The target is a Secretion system C-terminal sorting domain-containing protein from unclassified Bacteroidota.

Target sequence: MFFVLFARSRLSYPNPSSGQVTVRYALPEAAHVEMALFDMLGRRMQELASESQSARSHRLTFDTEGLSSGMYFIHMRADDFTATQAVTIVK

Starting minibinder sequence: EESMAVAYKEDGKKKMVSYWMEGDREKFLIQDDGKQRIYDADELSPKQVAKYLKILRKGLELLNQ

Predicted structure:
């Protein structure tokens, strides 16, 4: 069984012109990871990761500057498993 | 506001459950054998919700190892 997790913590900064999203995930086996952010229309907004990663917990942070408020989706592929995680960005 | 997703294998099929909140409404994204749909929690039976929450809880345990 292959097992992939997204878990997020909300980040709130005093900097009103930017925000950050932290993505935590765990790989039970080493895998090639592709991760990207998409809007609700399916447009690819940012590449977040594209590399082989080890079997452990991982943490990734990305900046939301230049993104409008709204709902987005983080799509992750680890080898032949996929997961999609909604994220709301508030500006 | 946290959200999470777990990809898993059940009966030889690749599946995924994702969970988040929209205000006070709980949302699930369920992917089963290439098909996916978003549900409000009240569209799912209590048994389905319990199953998905158990999967998500197991995923959180792995994340924290």
């Amino acid at each position: 069984m292959f097992f992939v997790l997204f878990a997020r913590s909300r980040l709130s900064y005093p900097n009103p012109s930017s925000g950050q999203v932290t993505v935590r995930y765990a790989l039970p086996e080493a895998a090639h990871v592709e991760m990207a952010l998409f809007d609700m229309l399916g447009r690819r907004m940012q590449e977040l990761a594209s590399e082989s990663q080890s079997a452990r917990s991982h943490r990734l942070t990305f900046d939301t500057e230049g993104l409008s408020s709204g709902m987005y989706f983080i799509h992750m592929r680890a080898d032949d498993f996929t997961a999609t995680q909604a994220v709301t960005i508030v500006k | 506001e946290e959200s999470m997703a777990v990809a898993y294998k059940e009966d030889g099929k690749k599946k995924m459950v994702s969970y988040w909140m929209e205000g006070d409404r709980e949302k699930f994204l369920i992917q089963d054998d290439g098909k996916q749909r978003i549900y409000d929690a009240d569209e799912l039976s209590p048994k389905q919700v319990a199953k998905y929450l158990k999967i998500l809880r197991k995923g959180l345990e792995l994340l924290n190892q």

All structures and binding changes here are computed predictions, and none is confirmed by measurement.

Is it true that mutating the binder's Glu1 to Ala, Lys58 to Arg, Gly59 to Glu and Leu63 to Gln would leave binding unaffected?

Result: No, predicted binding drops sharply, and the starting design remains the incumbent. In the binder's helix, Leu63 packs against target Arg24 and Tyr25 and hydrogen-bonds through its backbone to target Ser57. Gln63 rests on target Val4 instead, and binder Asn64 loses its bond to target Arg24. Glu59 gains contact with target Phe2 and Val4, but polar side chains probably suit this greasy patch poorly.

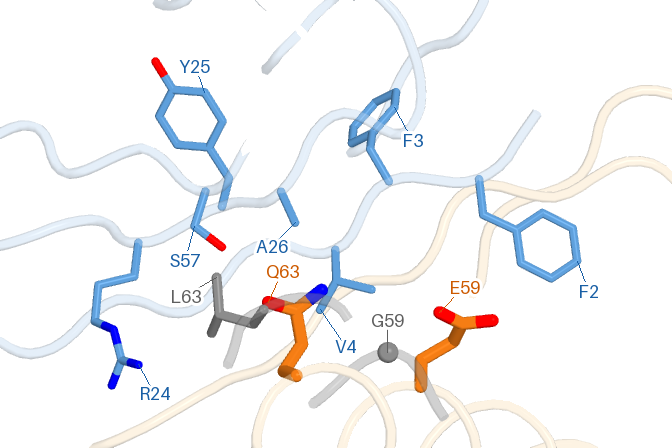
Leu63 to Gln and Gly59 to Glu near target Phe2, Val4, Arg24 and Tyr25, with old side chains gray, new ones orange and target residues blue. These views use one predicted model apiece and draw its polar contacts as dashes; some don't hold up in repeat predictions, and the text doesn't count them.

Can you tell me whether Met4 to Leu with Lys58 to Ile improves or worsens binding?

Result: The pair worsens predicted binding. In the binder's first strand, Leu4 settles against target Phe6, which Met4 only grazes, while position 58 stays clear of the target. These contacts do not explain the loss.

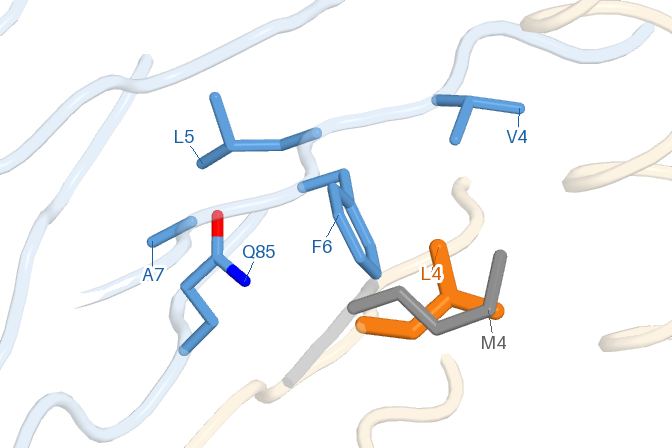
Met4 to Leu beside target Val4, Leu5 and Phe6.

How do Ala5 to Leu and Val6 to Phe affect the binder's recognition of the target?

Result: Predicted recognition suffers. Leu5 extends alanine's contact with target Gln85 to target Leu5 and Ala83 and adds backbone bonds, and binder Phe6 covers target Phe2 and Val4. However, binder Ser3 loses its hydrogen bonds to target Gln85, so the added bulk may shift the first strand.

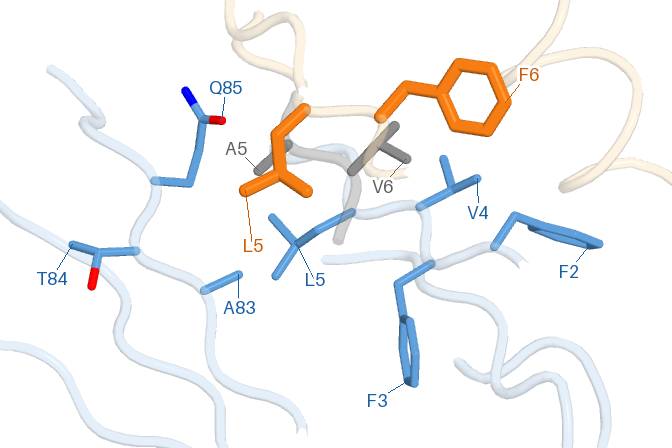
Ala5 to Leu and Val6 to Phe near target Phe2, Val4, Leu5 and Gln85.

Is the variant with Ala7 to Phe, Tyr8 to Val, Leu60 to Phe and Leu63 to Tyr a stronger binder?

Result: No, it is predicted to be far weaker, with no reliable bound structure. In the incumbent, Ala7 lies lightly against target Phe2, Phe3 and Phe81, and Leu63 meets target Arg24 and Tyr25. Rings might crowd either site, but the four mutations cannot be judged separately.

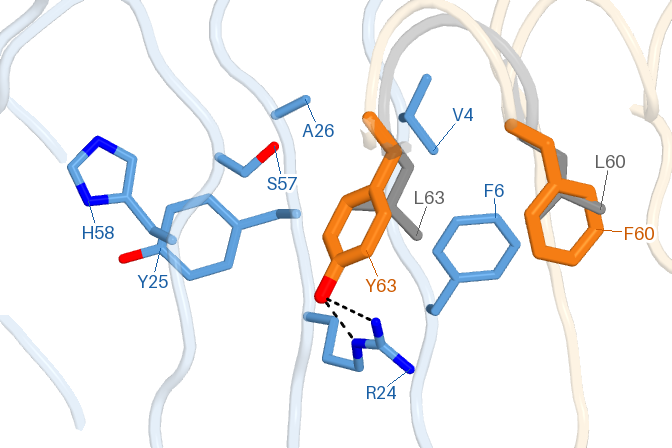
Leu63 to Tyr and Leu60 to Phe near target Phe6, Arg24 and Tyr25.

Is the variant with Trp20 to Met and Leu60 to Met a gain, a loss or neutral for binding?

Result: A predicted loss. Met20, in the second strand, keeps tryptophan's contact with target Ala86, and Met60 newly reaches target Phe6. The contacts give no clear cause, though a flexible chain may fill space less well than a broad, rigid ring.

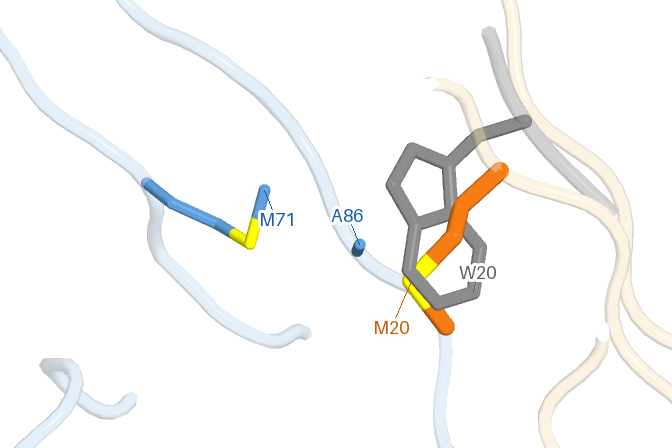
Trp20 to Met beside target Met71 and Ala86.

Would Ala7 to Val, Leu29 to Asn, Lys58 to Tyr and Leu63 to Trp together count as affinity-maturing?

Result: No, predicted affinity erodes badly, and the binder cannot be placed with confidence. The variant enlarges positions 7 and 63 and puts a polar amide where the third strand's Leu29 rests on target Thr84. Any of these could contribute.

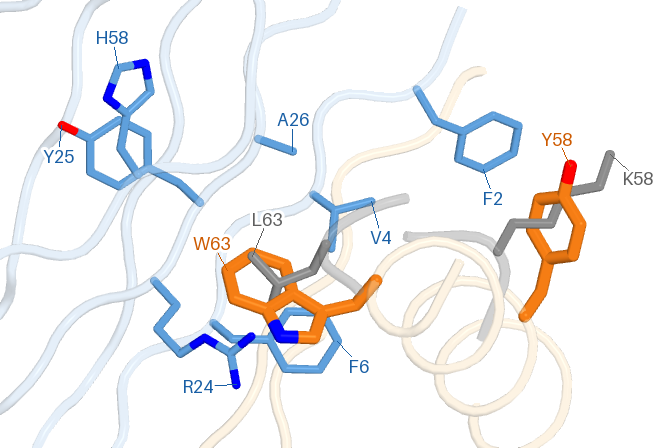
Leu63 to Trp and Lys58 to Tyr near target Phe2, Val4, Arg24 and Tyr25.

Would binding be unaffected by Ser3 to Ala, Met4 to Leu, Ala7 to Gly and Ser18 to Gly?

Result: No, predicted binding falls steeply, leaving no trustworthy complex. The variant removes the hydroxyls that link Ser3 to target Gln85 and Ala86, and Ser18 to the backbone of target Thr84. Glycines also tend to loosen strands, which may matter here.

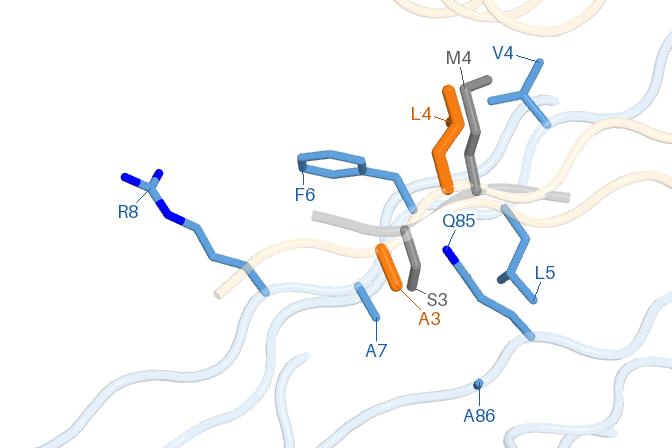
Ser3 to Ala and Met4 to Leu near target Phe6, Gln85 and Ala86.

Does Ala5 to Val with Ala7 to Val improve or worsen binding?

Result: The pair greatly worsens predicted binding, and no dependable arrangement emerges. The incumbent's Ala5 touches target Gln85, and its Ala7 lies near target Phe81 and Ala83. Valine normally suits strands, so its branched side chain may simply lack room at one or both sites.

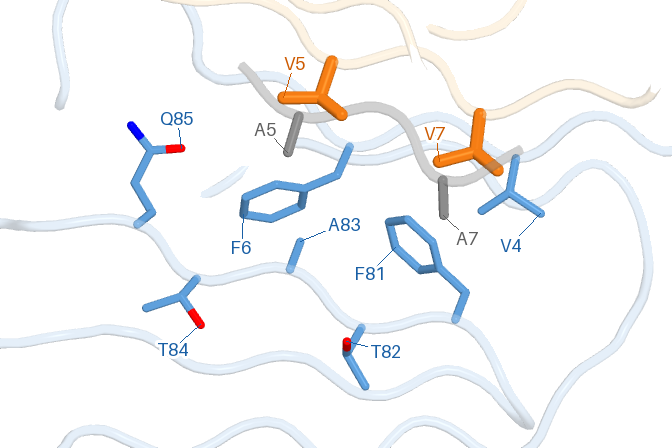
Ala7 to Val and Ala5 to Val near target Phe81, Ala83 and Gln85.

What do Ala7 to Leu, Lys9 to Met and Leu29 to Met do to recognition?

Result: Predicted recognition suffers severely, with no convincing bound model. The incumbent's Lys9 lies on target Phe81 and its Leu29 on target Thr84, contacts that methionine could plausibly keep. Suspicion therefore falls on position 7, although it is not tested alone.

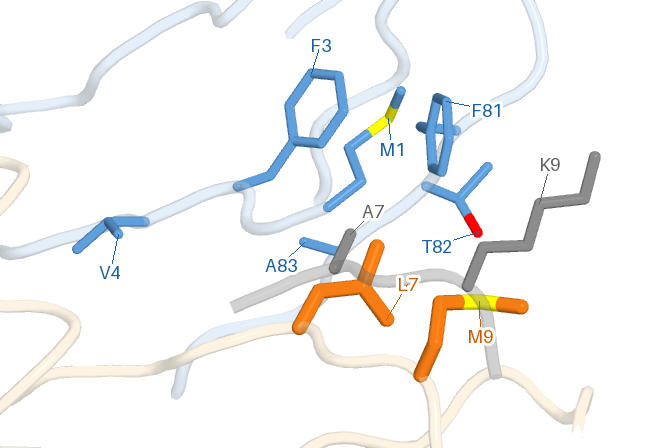
Ala7 to Leu and Lys9 to Met near target Phe3, Phe81 and Ala83.

Is the variant with Glu1 to Ser and Leu62 to Ile a stronger binder?

Result: Yes, it is predicted to be stronger and becomes the incumbent. Ser1 brushes target Arg8, whereas Glu1 has no lasting contact, and Ile62 grazes target Ala26 just as leucine does. Such small differences leave the gain largely unexplained.

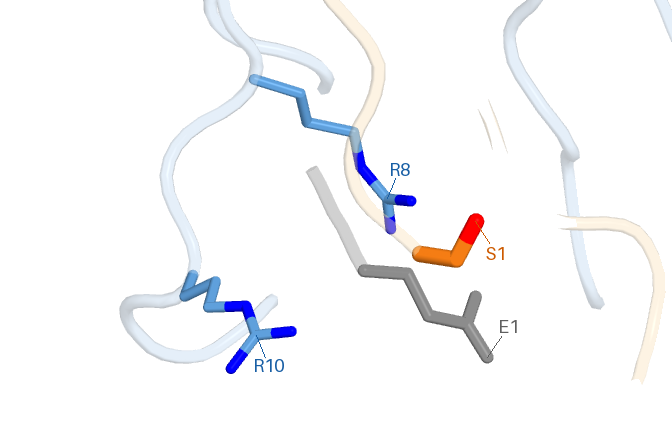
Glu1 to Ser near target Arg8 and Arg10.

How would you label Met4 to Leu, Pro46 to Lys, Leu53 to Tyr and Ile62 to Val: gain, loss or neutral?

Result: Neutral by prediction, so the incumbent stays. Leu4 nestles against target Val4 and Phe6 where methionine makes only light contact. Val62 still skims target Ala26, and helix positions 46 and 53 remain off the interface. The extra packing brings no net benefit in this combination.

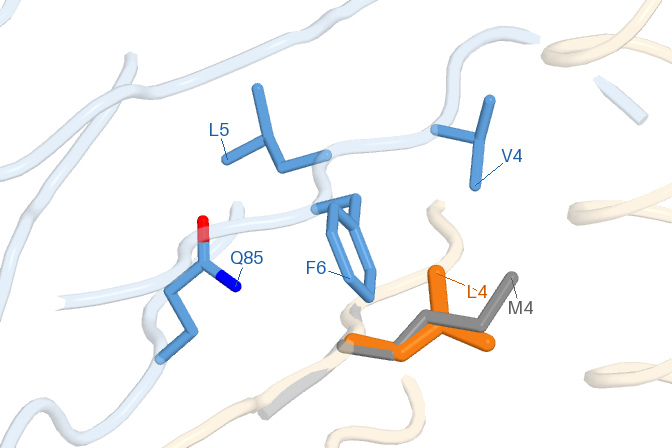
Met4 to Leu near target Val4, Phe6 and Gln85.

Would Ala5 to Tyr, Tyr8 to Arg, Glu22 to Asp and Gln36 to Arg mature affinity?

Result: No, predicted affinity erodes heavily, and the binder finds no credible placement. Tyrosine may be too large where Ala5 sits near target Leu5 and Gln85. The variant also puts a charge where Tyr8 skims target Phe2 and Phe81, and shortens the side chain that reaches target Met71 from position 22.

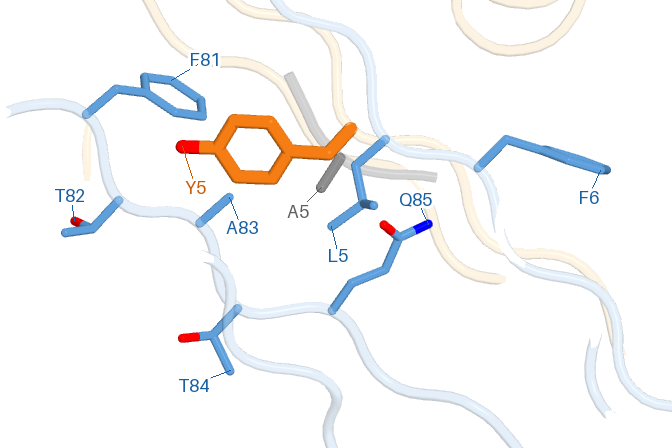
Ala5 to Tyr near target Leu5, Ala83 and Gln85.

Is it true that Ser1 to Trp, Ala7 to Gln and Leu63 to Tyr would leave binding as it is?

Result: No, a large drop is predicted, with the bound structure uncertain. In the incumbent, Ala7 packs against target Phe81, and Leu63 against target Arg24 and Tyr25. A long polar amide and an aromatic ring may not fit these sites, and the bulky Trp1 could also contribute.

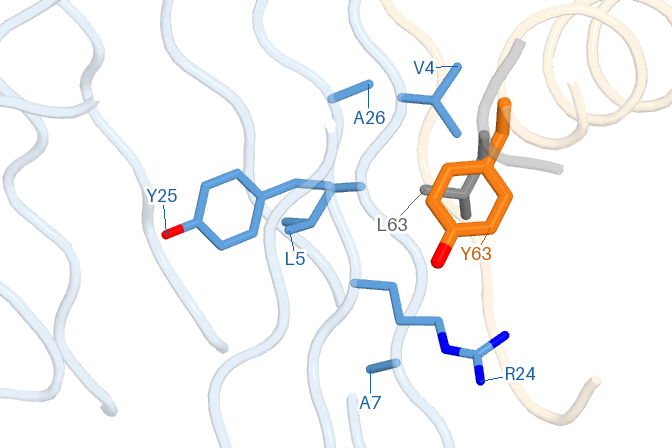
Leu63 to Tyr near target Val4, Arg24 and Tyr25.

Can you tell whether Glu2 to Lys, Ala7 to Asp and Leu60 to Phe help or harm binding?

Result: They greatly harm predicted binding, and no reliable complex forms in the model. Lys2 brings a positive charge to a position near target Arg8, while Asp7 replaces a methyl group on target Phe81 with a carboxylate. Repulsion and the cost of burying a charge are both plausible causes.

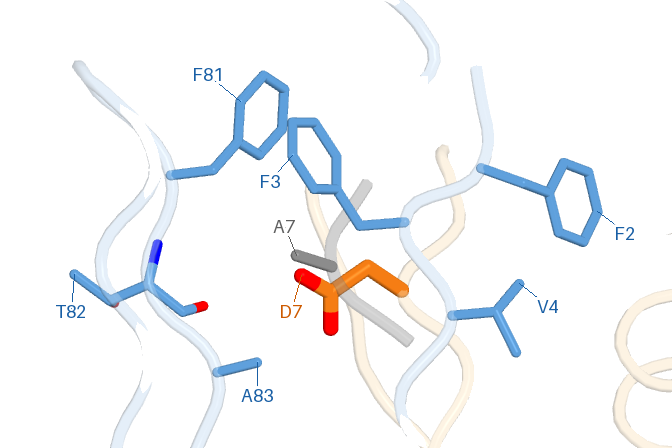
Ala7 to Asp near target Phe2, Phe3 and Phe81.

How is recognition affected by Ala5 to Gly, Ala7 to Phe, Lys14 to Ala and Glu22 to Met?

Result: Predicted recognition suffers greatly. Gly5 and Phe7 make backbone bonds with the target, Phe7 spreads over target Phe3, Phe81 and Ala83, and Met22 keeps the contact with target Met71. But Ala14 gives up lysine's salt bridge to target Asp80 and its packing on target Phe81, and binder Met16 leaves target Ala83 and Thr84. These second-strand losses may outweigh the gains.

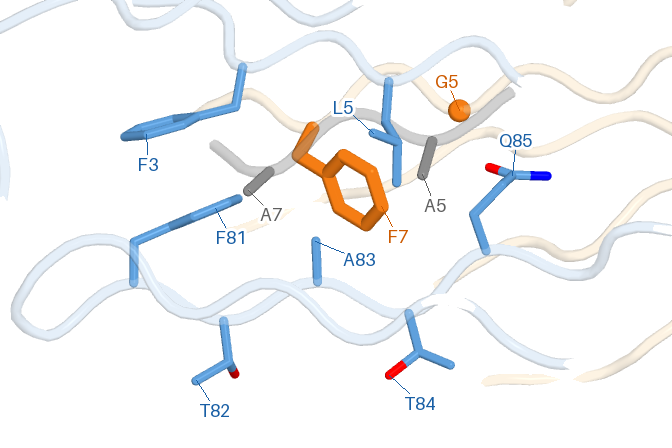
Ala7 to Phe and Ala5 to Gly near target Phe3, Leu5, Phe81 and Ala83.

Does the variant with Ser3 to Gly, Met4 to Leu, Lys35 to Val and Gln36 to Glu bind more strongly?

Result: Yes, it is predicted to, and it becomes the incumbent. Gly3 trades serine's bonds to target Gln85 and Ala86 for backbone pairing with target Ala7. Leu4 packs on target Val4 and Phe6, and the backbones of binder Leu4 and Ala5 now bond to target Gln85. In the fourth strand, Glu36 turns a glancing contact with target Thr84 into a hydrogen bond, while Val35 stays off the target. Better strand pairing may be responsible, but no mutation can take sole credit.

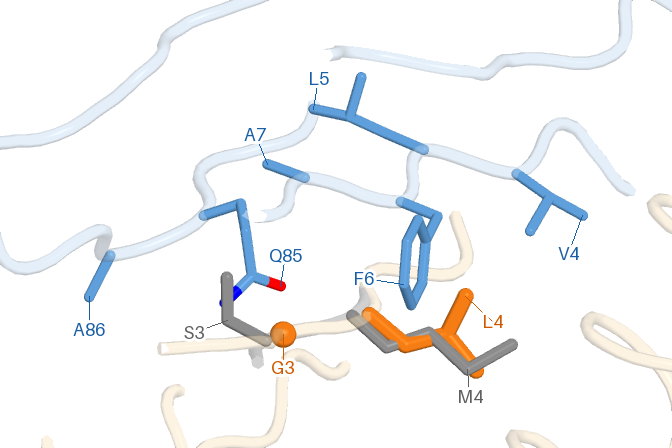
Ser3 to Gly and Met4 to Leu near target Val4, Phe6, Ala7 and Gln85.

Is the variant with Lys9 to Met, Leu53 to Lys and Glu61 to Lys a gain, a loss or neutral?

Result: A predicted gain, and it becomes the incumbent. Met9 packs against target Phe81, which Lys9 only brushes in the previous incumbent, and an uncharged, greasy chain plausibly suits that ring better. Neither new helix lysine contacts the target steadily, though they could act indirectly.

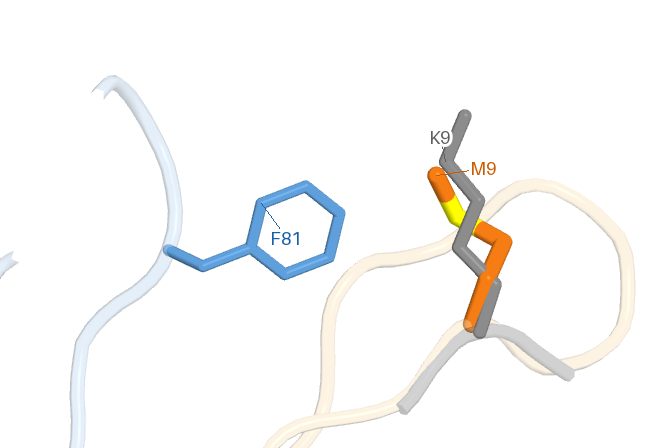
Lys9 to Met beside target Phe81.

This last variant is the best overall, with a confidently modelled interface and predicted binding far better than at the start. It carries Glu1 to Ser, Ser3 to Gly, Met4 to Leu, Lys9 to Met, Lys35 to Val, Gln36 to Glu, Leu53 to Lys, Glu61 to Lys and Leu62 to Ile.

Final sequence: SEGLAVAYMEDGKKKMVSYWMEGDREKFLIQDDGVERIYDADELSPKQVAKYKKILRKGLKILNQ

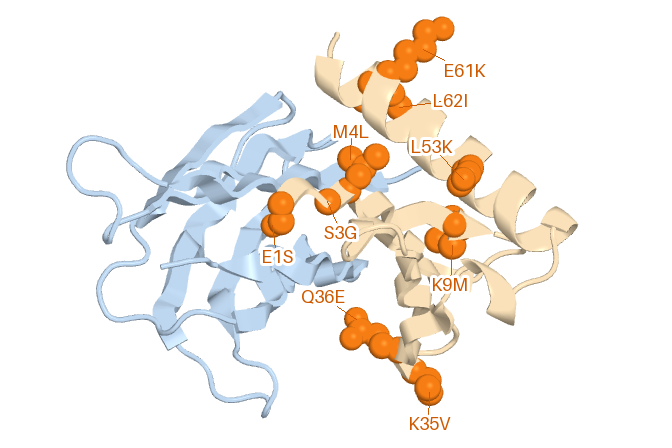
The whole final complex, with the target pale blue, the binder pale orange and side chains that differ from the start as orange spheres.

The predictions favor a binder whose first strand pairs with the target's strand from Phe2 to Ser9, using backbone bonds from Ser1, Gly3, Ala5 and Ala7. They favor alanine at binder positions 5 and 7: every variant that changes either, even to glycine, fares worse, though always alongside other mutations. Around these sit nonpolar side chains, with Leu4 and Val6 on target Val4, Met9 on target Phe81, and Leu63 on target Val4, Phe6, Arg24 and Tyr25.

Across the rest of the binder's sheet, the favored design keeps Lys14 on target Asp80 and Phe81, Met16 and Leu29 on target Thr84, Trp20 on target Ala86, and Glu22 on target Met71. Polar partners complete the interface: Glu2 for target Arg8, Ser18 and Glu36 for target Thr84, Gln31 for target Thr82, and Asn64 for target Arg24. The predictions argue against bulk at positions 5 and 7, charge at 7, an aromatic or polar replacement for Leu63, and new packing gained at the expense of the second strand's contacts.